Biochemist: The target is ribosomal protein uL24 from Herpetosiphon aurantiacus: MHVKKGDRVVVLSGREKGREGVIKLSLPKKERVVVENVNIVKKHVKPMGNRQGGILEVEAALHVSKVMLICPACGKPSRTGHRVNDEGKKVRVCKQCNADVA

The starting design is a 65-residue minibinder: GREERIREITELTLELIKDMAEYIEDEEDYANVARYLSSVVYKMFKSEEEKMEVFNRAMAAYRAQ

In silico complex, binder last:
Amino acid sequence: MHVKKGDRVVVLSGREKGREGVIKLSLPKKERVVVENVNIVKKHVKPMGNRQGGILEVEAALHVSKVMLICPACGKPSRTGHRVNDEGKKVRVCKQCNADVA
Amino acid sequence: GREERIREITELTLELIKDMAEYIEDEEDYANVARYLSSVVYKMFKSEEEKMEVFNRAMAAYRAQ
Repeated sequence: MHVKKGDRVVVLSGREKGREGVIKLSLPKKERVVVENVNIVKKHVKPMGNRQGGILEVEAALHVSKVMLICPACGKPSRTGHRVNDEGKKVRVCKQCNADVA
Repeated sequence: GREERIREITELTLELIKDMAEYIEDEEDYANVARYLSSVVYKMFKSEEEKMEVFNRAMAAYRAQ
């Protein structure tokens, strides 16, 4: 996937278009991510022991094609390329500013 | 008591995991989902010990199926 846990992303389409958030969970095999404060659903929780019940807000998964990385170096939404760094490891590169993306 | 509360919290966490079942292909996926969702439920209970026990019980449920 072009994004991973910890990346800041923007939603490109749908009801949540334009919202930004940090990826909290990635599920690469199904190409899904969960983005903080994006795609929130509400669940009713009944009272448990001495704790009052209520509503729990949970971010639902999004397909990765619906998000784009916000480059931490330039702050712009960007597609990424790849290069091999000095340690021989493949790293992402921001196509807007050419900075490495960790 | 405490045991009843942990059991009910675990049941909630397992229900949330089931909502993501179509995206879970193996134990690694399950563990990542369980870890994330146990932290989401943490807000309601404000207990790190209970959060870890809920996660442990969710992993046990996976391994038993």

Where do they meet?

Structural biologist: Binder helices 1 and 2 and their connecting loop cover the target's nonpolar L25, L27, V34, V45 and V58. Nearby are the target's basic K29, K30 and K43, and a loop bearing M48 and R51. All structures and outcomes here are computed, with no experimental confirmation.

Biochemist: Each candidate is compared with the parent sequence, the best design so far. What does Y23Q+D29T do?

Structural biologist: Binder Y23 rests against target K30, R32 and A61, while binder D29 touches target L27 and pairs with K29. The candidate scores below the parent sequence. Q23 makes a backbone hydrogen bond with target K30, T29 only grazes target L27, and binder E25 loses its lysine contacts. Giving up both ring packing and salt bridges probably explains it.

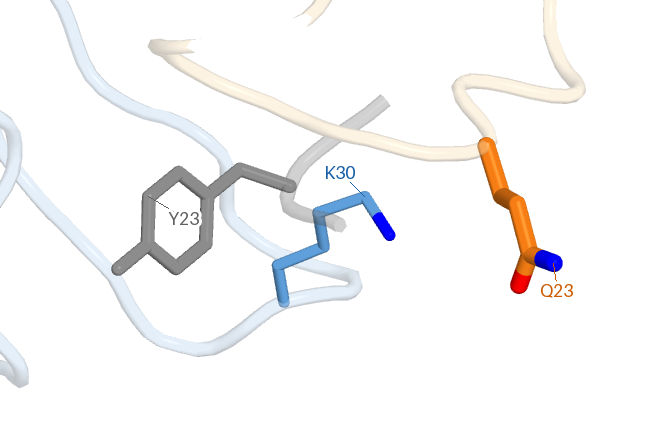
Y23Q beside target K30, with the old binder laid onto the new pose, the old side chain gray, the new one orange and the target blue. Only one of the repeated predictions is pictured each time, with dashes for its possible hydrogen bonds; the text counts only contacts that most of the models share.

Biochemist: And V40E?

Structural biologist: Binder V40, in helix 2, just brushes target L56 and V58. Predicted affinity decreases sharply. E40 finds no steady partner, and binder M20 and Y23 lose contacts. A carboxylate beside nonpolar side chains likely sheds water without compensation.

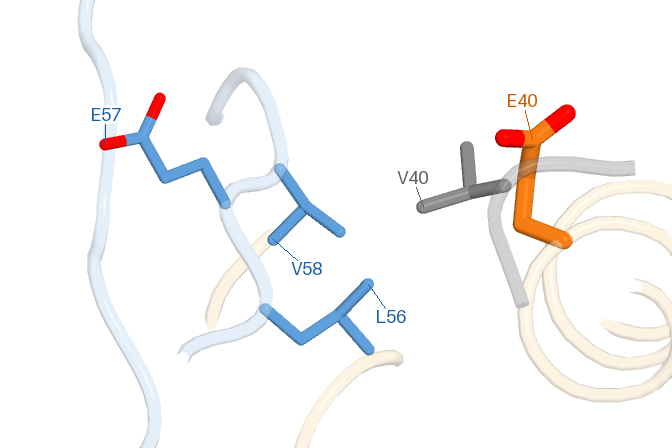
V40E with target L56, E57 and V58.

Biochemist: What about E8Q+E25G+V33R+F45V?

Structural biologist: Binder E8, V33 and F45 lie against target M48, L27 and R51 respectively, and binder E25 forms a salt bridge with target K30. This is a large predicted loss, with no reliable binding mode. Arginine may clash with the leucine patch, but the four substitutions cannot be separated.

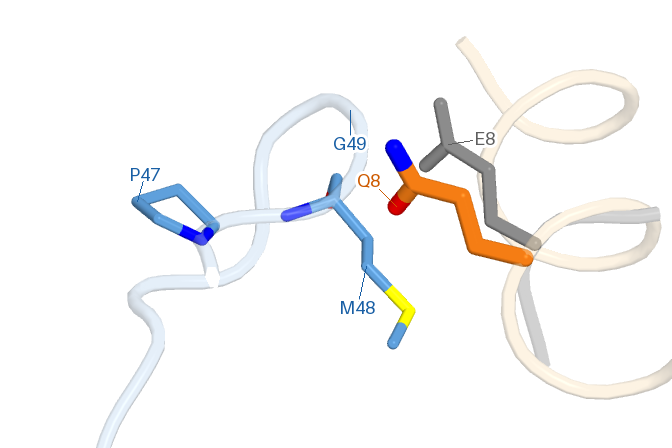
E8Q near target P47, M48 and G49, with the variant laid onto the earlier design's pose.

Biochemist: How does M20Y fare?

Structural biologist: Binder M20, in helix 1, contacts target L25. The candidate scores level with the parent sequence, which stays. Y20 keeps that contact and hydrogen-bonds to the backbone of target E59, so the ring seems to fit without adding any net benefit.

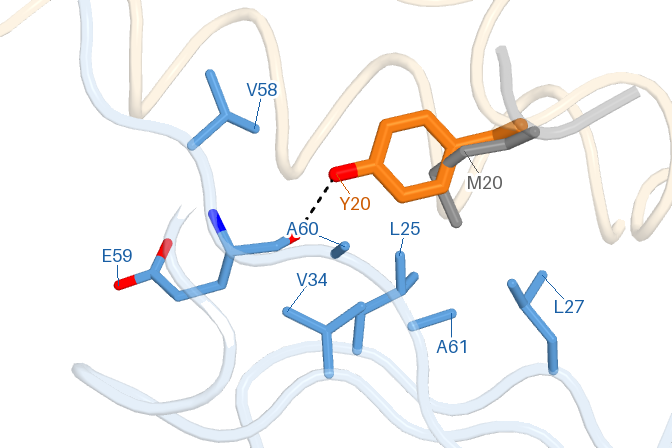
M20Y among target residues including L25, V34 and E59.

Biochemist: And R5Y+E8D+E22D+F45L?

Structural biologist: Binder R5 sits near the like-charged target R51, which binder F45 also touches. Binder E8 meets target M48, and binder E22 skims target K30. Predicted affinity is essentially unchanged. Y5 now lies against target R51, L45 has no steady contact, and both aspartates behave like the glutamates. Relieved repulsion may offset lost packing.

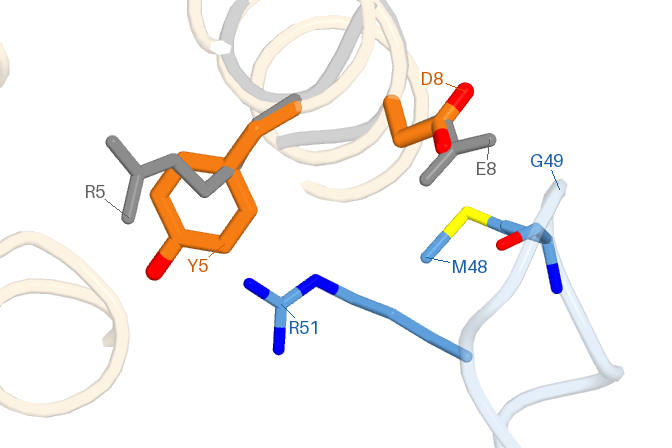
E8D and R5Y near target M48 and R51, with the old binder laid onto the new pose.

Biochemist: What happens with E8Q+T10V+M20Y+Y36F?

Structural biologist: Binder E8 and M20 touch target M48 and L25, while binder T10 has no steady partner. Binder Y36 covers target K24, L25 and V34 and hydrogen-bonds to E59. The result is a predicted gain, and this becomes the parent sequence. F36 gives up the hydrogen bond but adds target V58, Y20 bonds to the target's E59 backbone, Q8 stays on target M48, and V10 makes no contact. Better nonpolar packing is plausible, though no single substitution can take the credit.

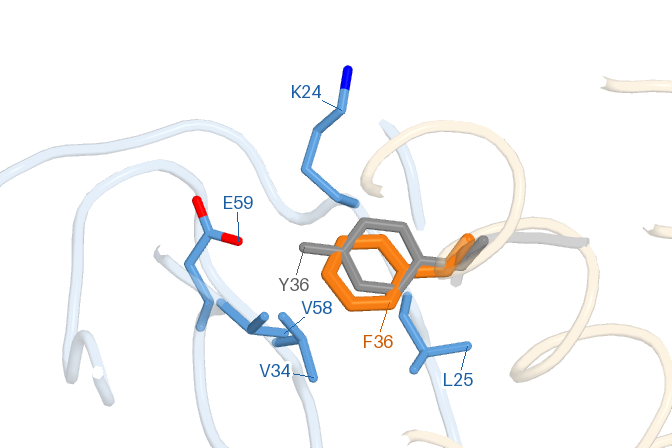
Y36F with target K24, L25, V34, V58 and E59.

Biochemist: From there, Q8E+L12Y+E22Q+D26L?

Structural biologist: Binder Q8 and L12 rest on target M48 and V45, binder E22 grazes target K30, and binder D26 pairs with target K29. It scores far below the parent sequence. E8 gains a salt bridge to target R51 and Y12 still meets V45, but binder positions 26, 28 and 29 all lose their salt bridges to target K29. That broken cluster is a likely contributor.

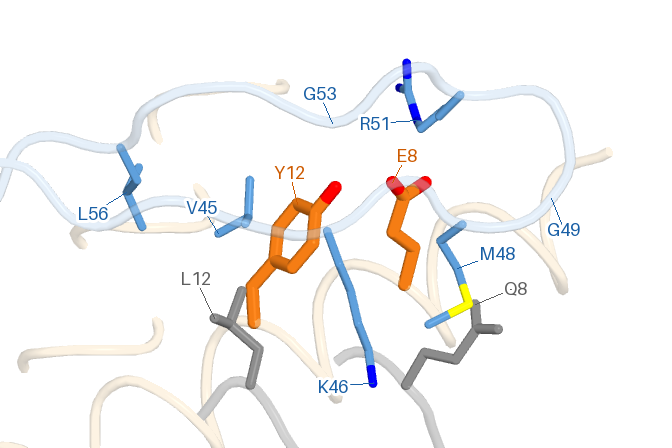
L12Y and Q8E near target V45, M48, R51 and L56.

Biochemist: And Y20Q+M44E?

Structural biologist: Binder Y20 bonds to the target's E59 backbone, and binder M44 now lies across target V45 and L56. A large predicted loss follows. Q20 has no steady contact, E44 pairs with target R51, and binder D29 and V33 leave target L27. An exposed ion pair probably cannot replace that much packing.

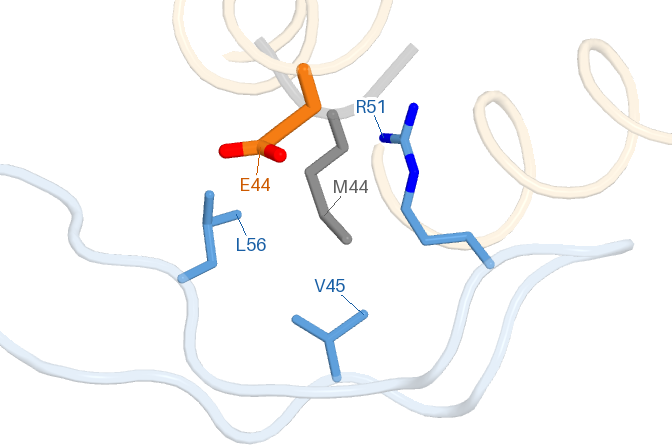
M44E with target V45, R51 and L56.

Biochemist: What does Q8D+E25Q do?

Structural biologist: Binder Q8 touches target M48, while binder E25 lies along target K29 and K30, pairing with the latter. Predicted affinity decreases. Both positions keep their packing, but neutral Q25 cannot form the salt bridge. That may be the cost, although D8 could contribute.

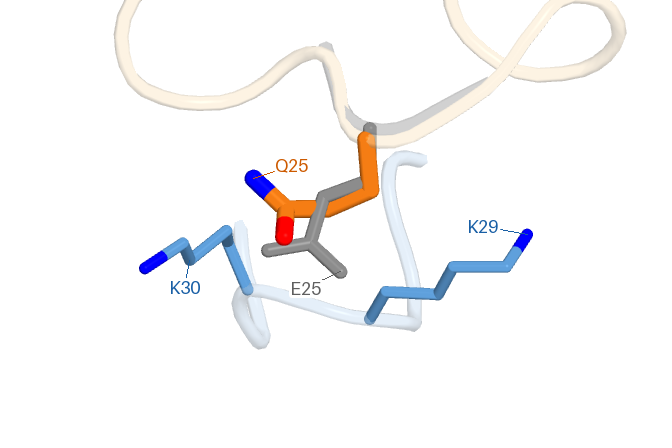
E25Q with target K29 and K30.

Biochemist: How about Y20N+F45E?

Structural biologist: Binder Y20 reaches the target's E59 backbone, and binder F45 contacts target M48 and R51. The candidate scores far below the parent sequence and has no convincing placement. Exchanging two rings for smaller polar groups presumably removes too much buried surface.

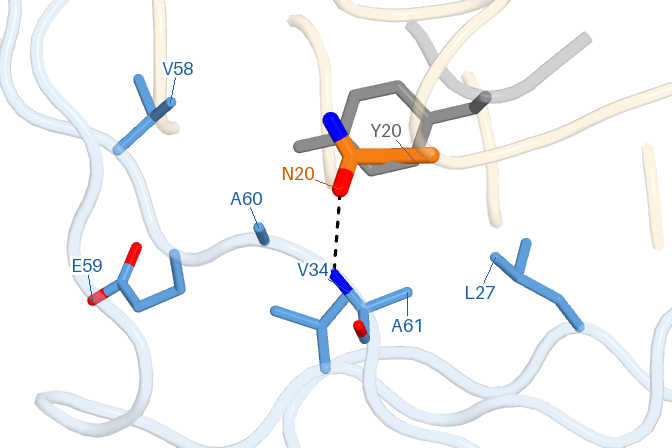
Y20N among target residues including L27, V34 and E59.

Biochemist: And D19Y?

Structural biologist: Binder D19, in helix 1, forms a salt bridge with target K43. Predicted affinity decreases steeply, and the binder's position becomes uncertain. This lone substitution suggests that the charge pair matters, that the ring is too bulky here, or both.

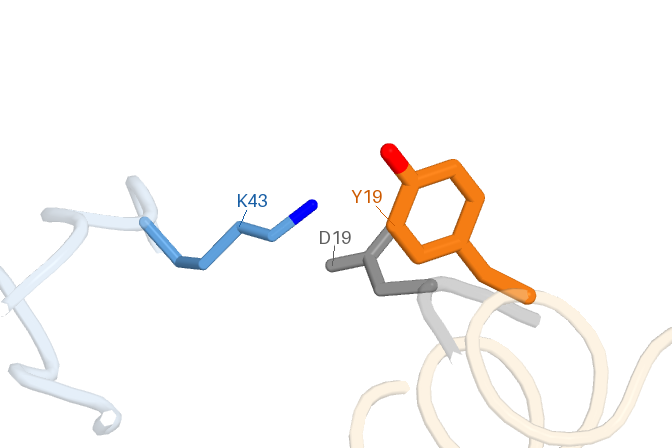
D19Y beside target K43, with the variant laid onto the earlier design's pose.

Biochemist: What comes of E15M+A58V?

Structural biologist: Neither binder E15, in helix 1, nor binder A58, in helix 3, steadily touches the target. The pair scores above the parent sequence and replaces it. The new residues make no steady contact either, though binder Q8 gains a hydrogen bond to the target's M48 backbone. The contacts offer little explanation, so the effect may be indirect.

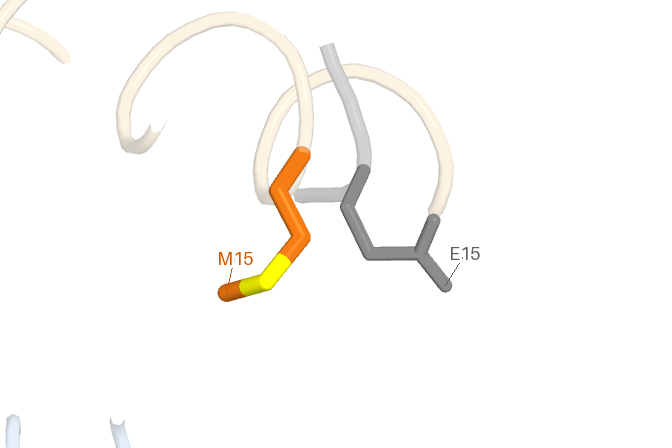
E15M, with no target residue close enough to draw.

Biochemist: And E22Q+E28Q+N32Q+L37Y?

Structural biologist: These binder residues make only glancing contacts: E22 with target K30, E28 with target K29, N32 with target L25 and S26, and L37 with target V58. The predicted loss is large. Y37 settles on target V58 and bonds to the E59 backbone, but binder F36 loses V58, and binder D29 loses its salt bridge to target K29. Crowding and reduced negative charge could both be responsible.

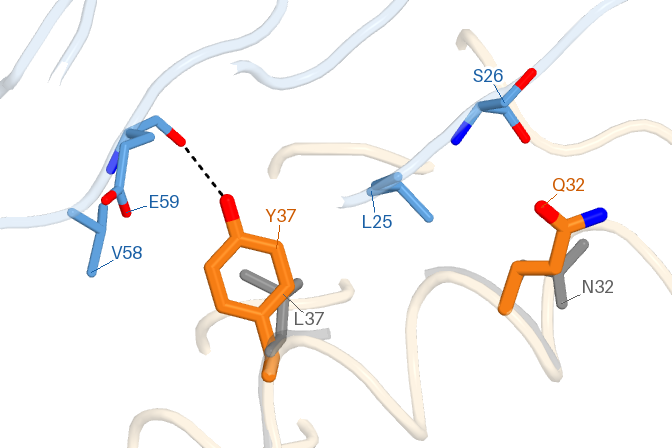
L37Y and N32Q with target L25, S26, V58 and E59.

Biochemist: What about T13I?

Structural biologist: Binder T13, in helix 1, has no steady target contact. Predicted affinity increases, making this the parent sequence. I13 also stays off the target, while binder E11 gains a salt bridge to target K46. Isoleucine may steady the helix bundle, but that is an inference.

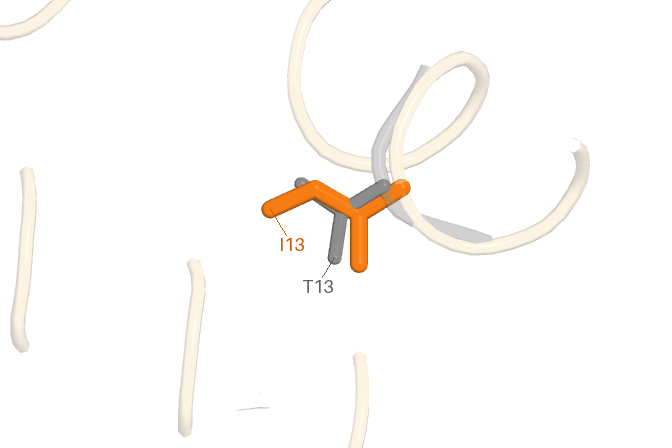
T13I, with no target residue near enough to show.

Biochemist: And E11H+L16N+E25D+V33P?

Structural biologist: Binder E11 and E25 pair with target K46 and K30. Binder L16 lies against target K43 and L56, and binder V33 against target L25 and L27. It scores far below the parent sequence, with no dependable docking. Proline may disrupt helix 2 and asparagine removes nonpolar surface, but neither is tested alone.

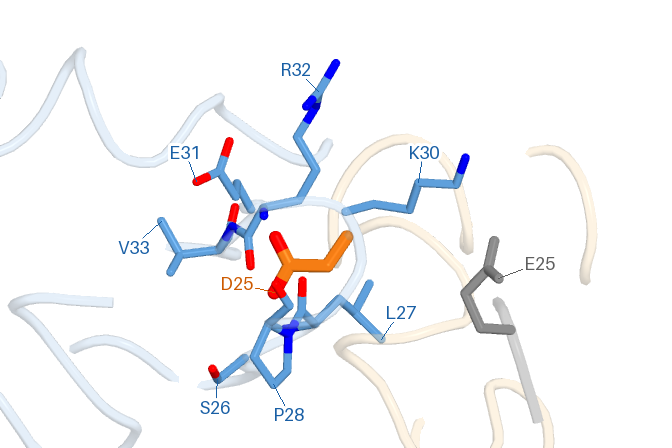
E25D near target L27, K30 and R32, with the variant laid onto the earlier design's pose.

Biochemist: How does Q8R fare?

Structural biologist: Binder Q8 rests on target M48. Predicted affinity holds about steady, so the parent sequence stays. R8 keeps that contact and bonds to the target's P47 backbone, while binder E11 loses target K46 and binder L16 loses target L56. These changes may cancel.

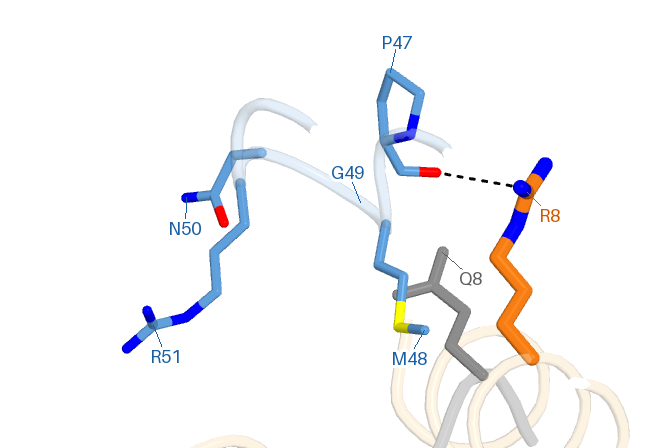
Q8R near target P47, M48 and R51.

Biochemist: Which design is best overall?

Structural biologist: The one carrying E8Q+T10V+T13I+E15M+M20Y+Y36F+A58V: GREERIRQIVELILMLIKDYAEYIEDEEDYANVARFLSSVVYKMFKSEEEKMEVFNRVMAAYRAQ

It scores far above the starting design, and its predicted interface is confident.

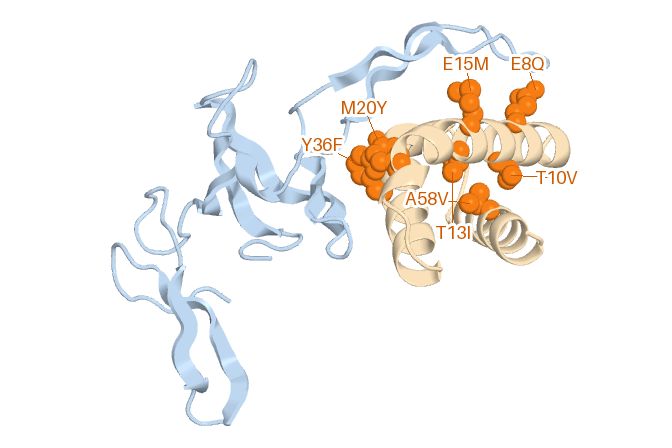
The final complex, with the target pale blue, the binder pale orange and side chains that differ from the start as orange spheres.

Biochemist: So what does this target want from a binder?

Structural biologist: The predictions favor a nonpolar center bordered by acids. Binder L12, L16, V33, F36 and V40 cover the target's leucines and valines. Binder Y23 lies against target K30, R32 and A61, and position 20 accepts tyrosine or methionine. For salt bridges, they favor binder D19 facing target K43, E25 facing K30, E11 facing K46, and D26, E28 and D29 around K29. Binder position 8 appears fairly tolerant, and nonpolar substitutions outside the contact surface can help.

The clearest things to avoid are an acid at binder position 40 and tyrosine at 19. Combined substitutions also argue against neutralizing the acids around the loop, or putting polar side chains where the binder covers the target's nonpolar surface.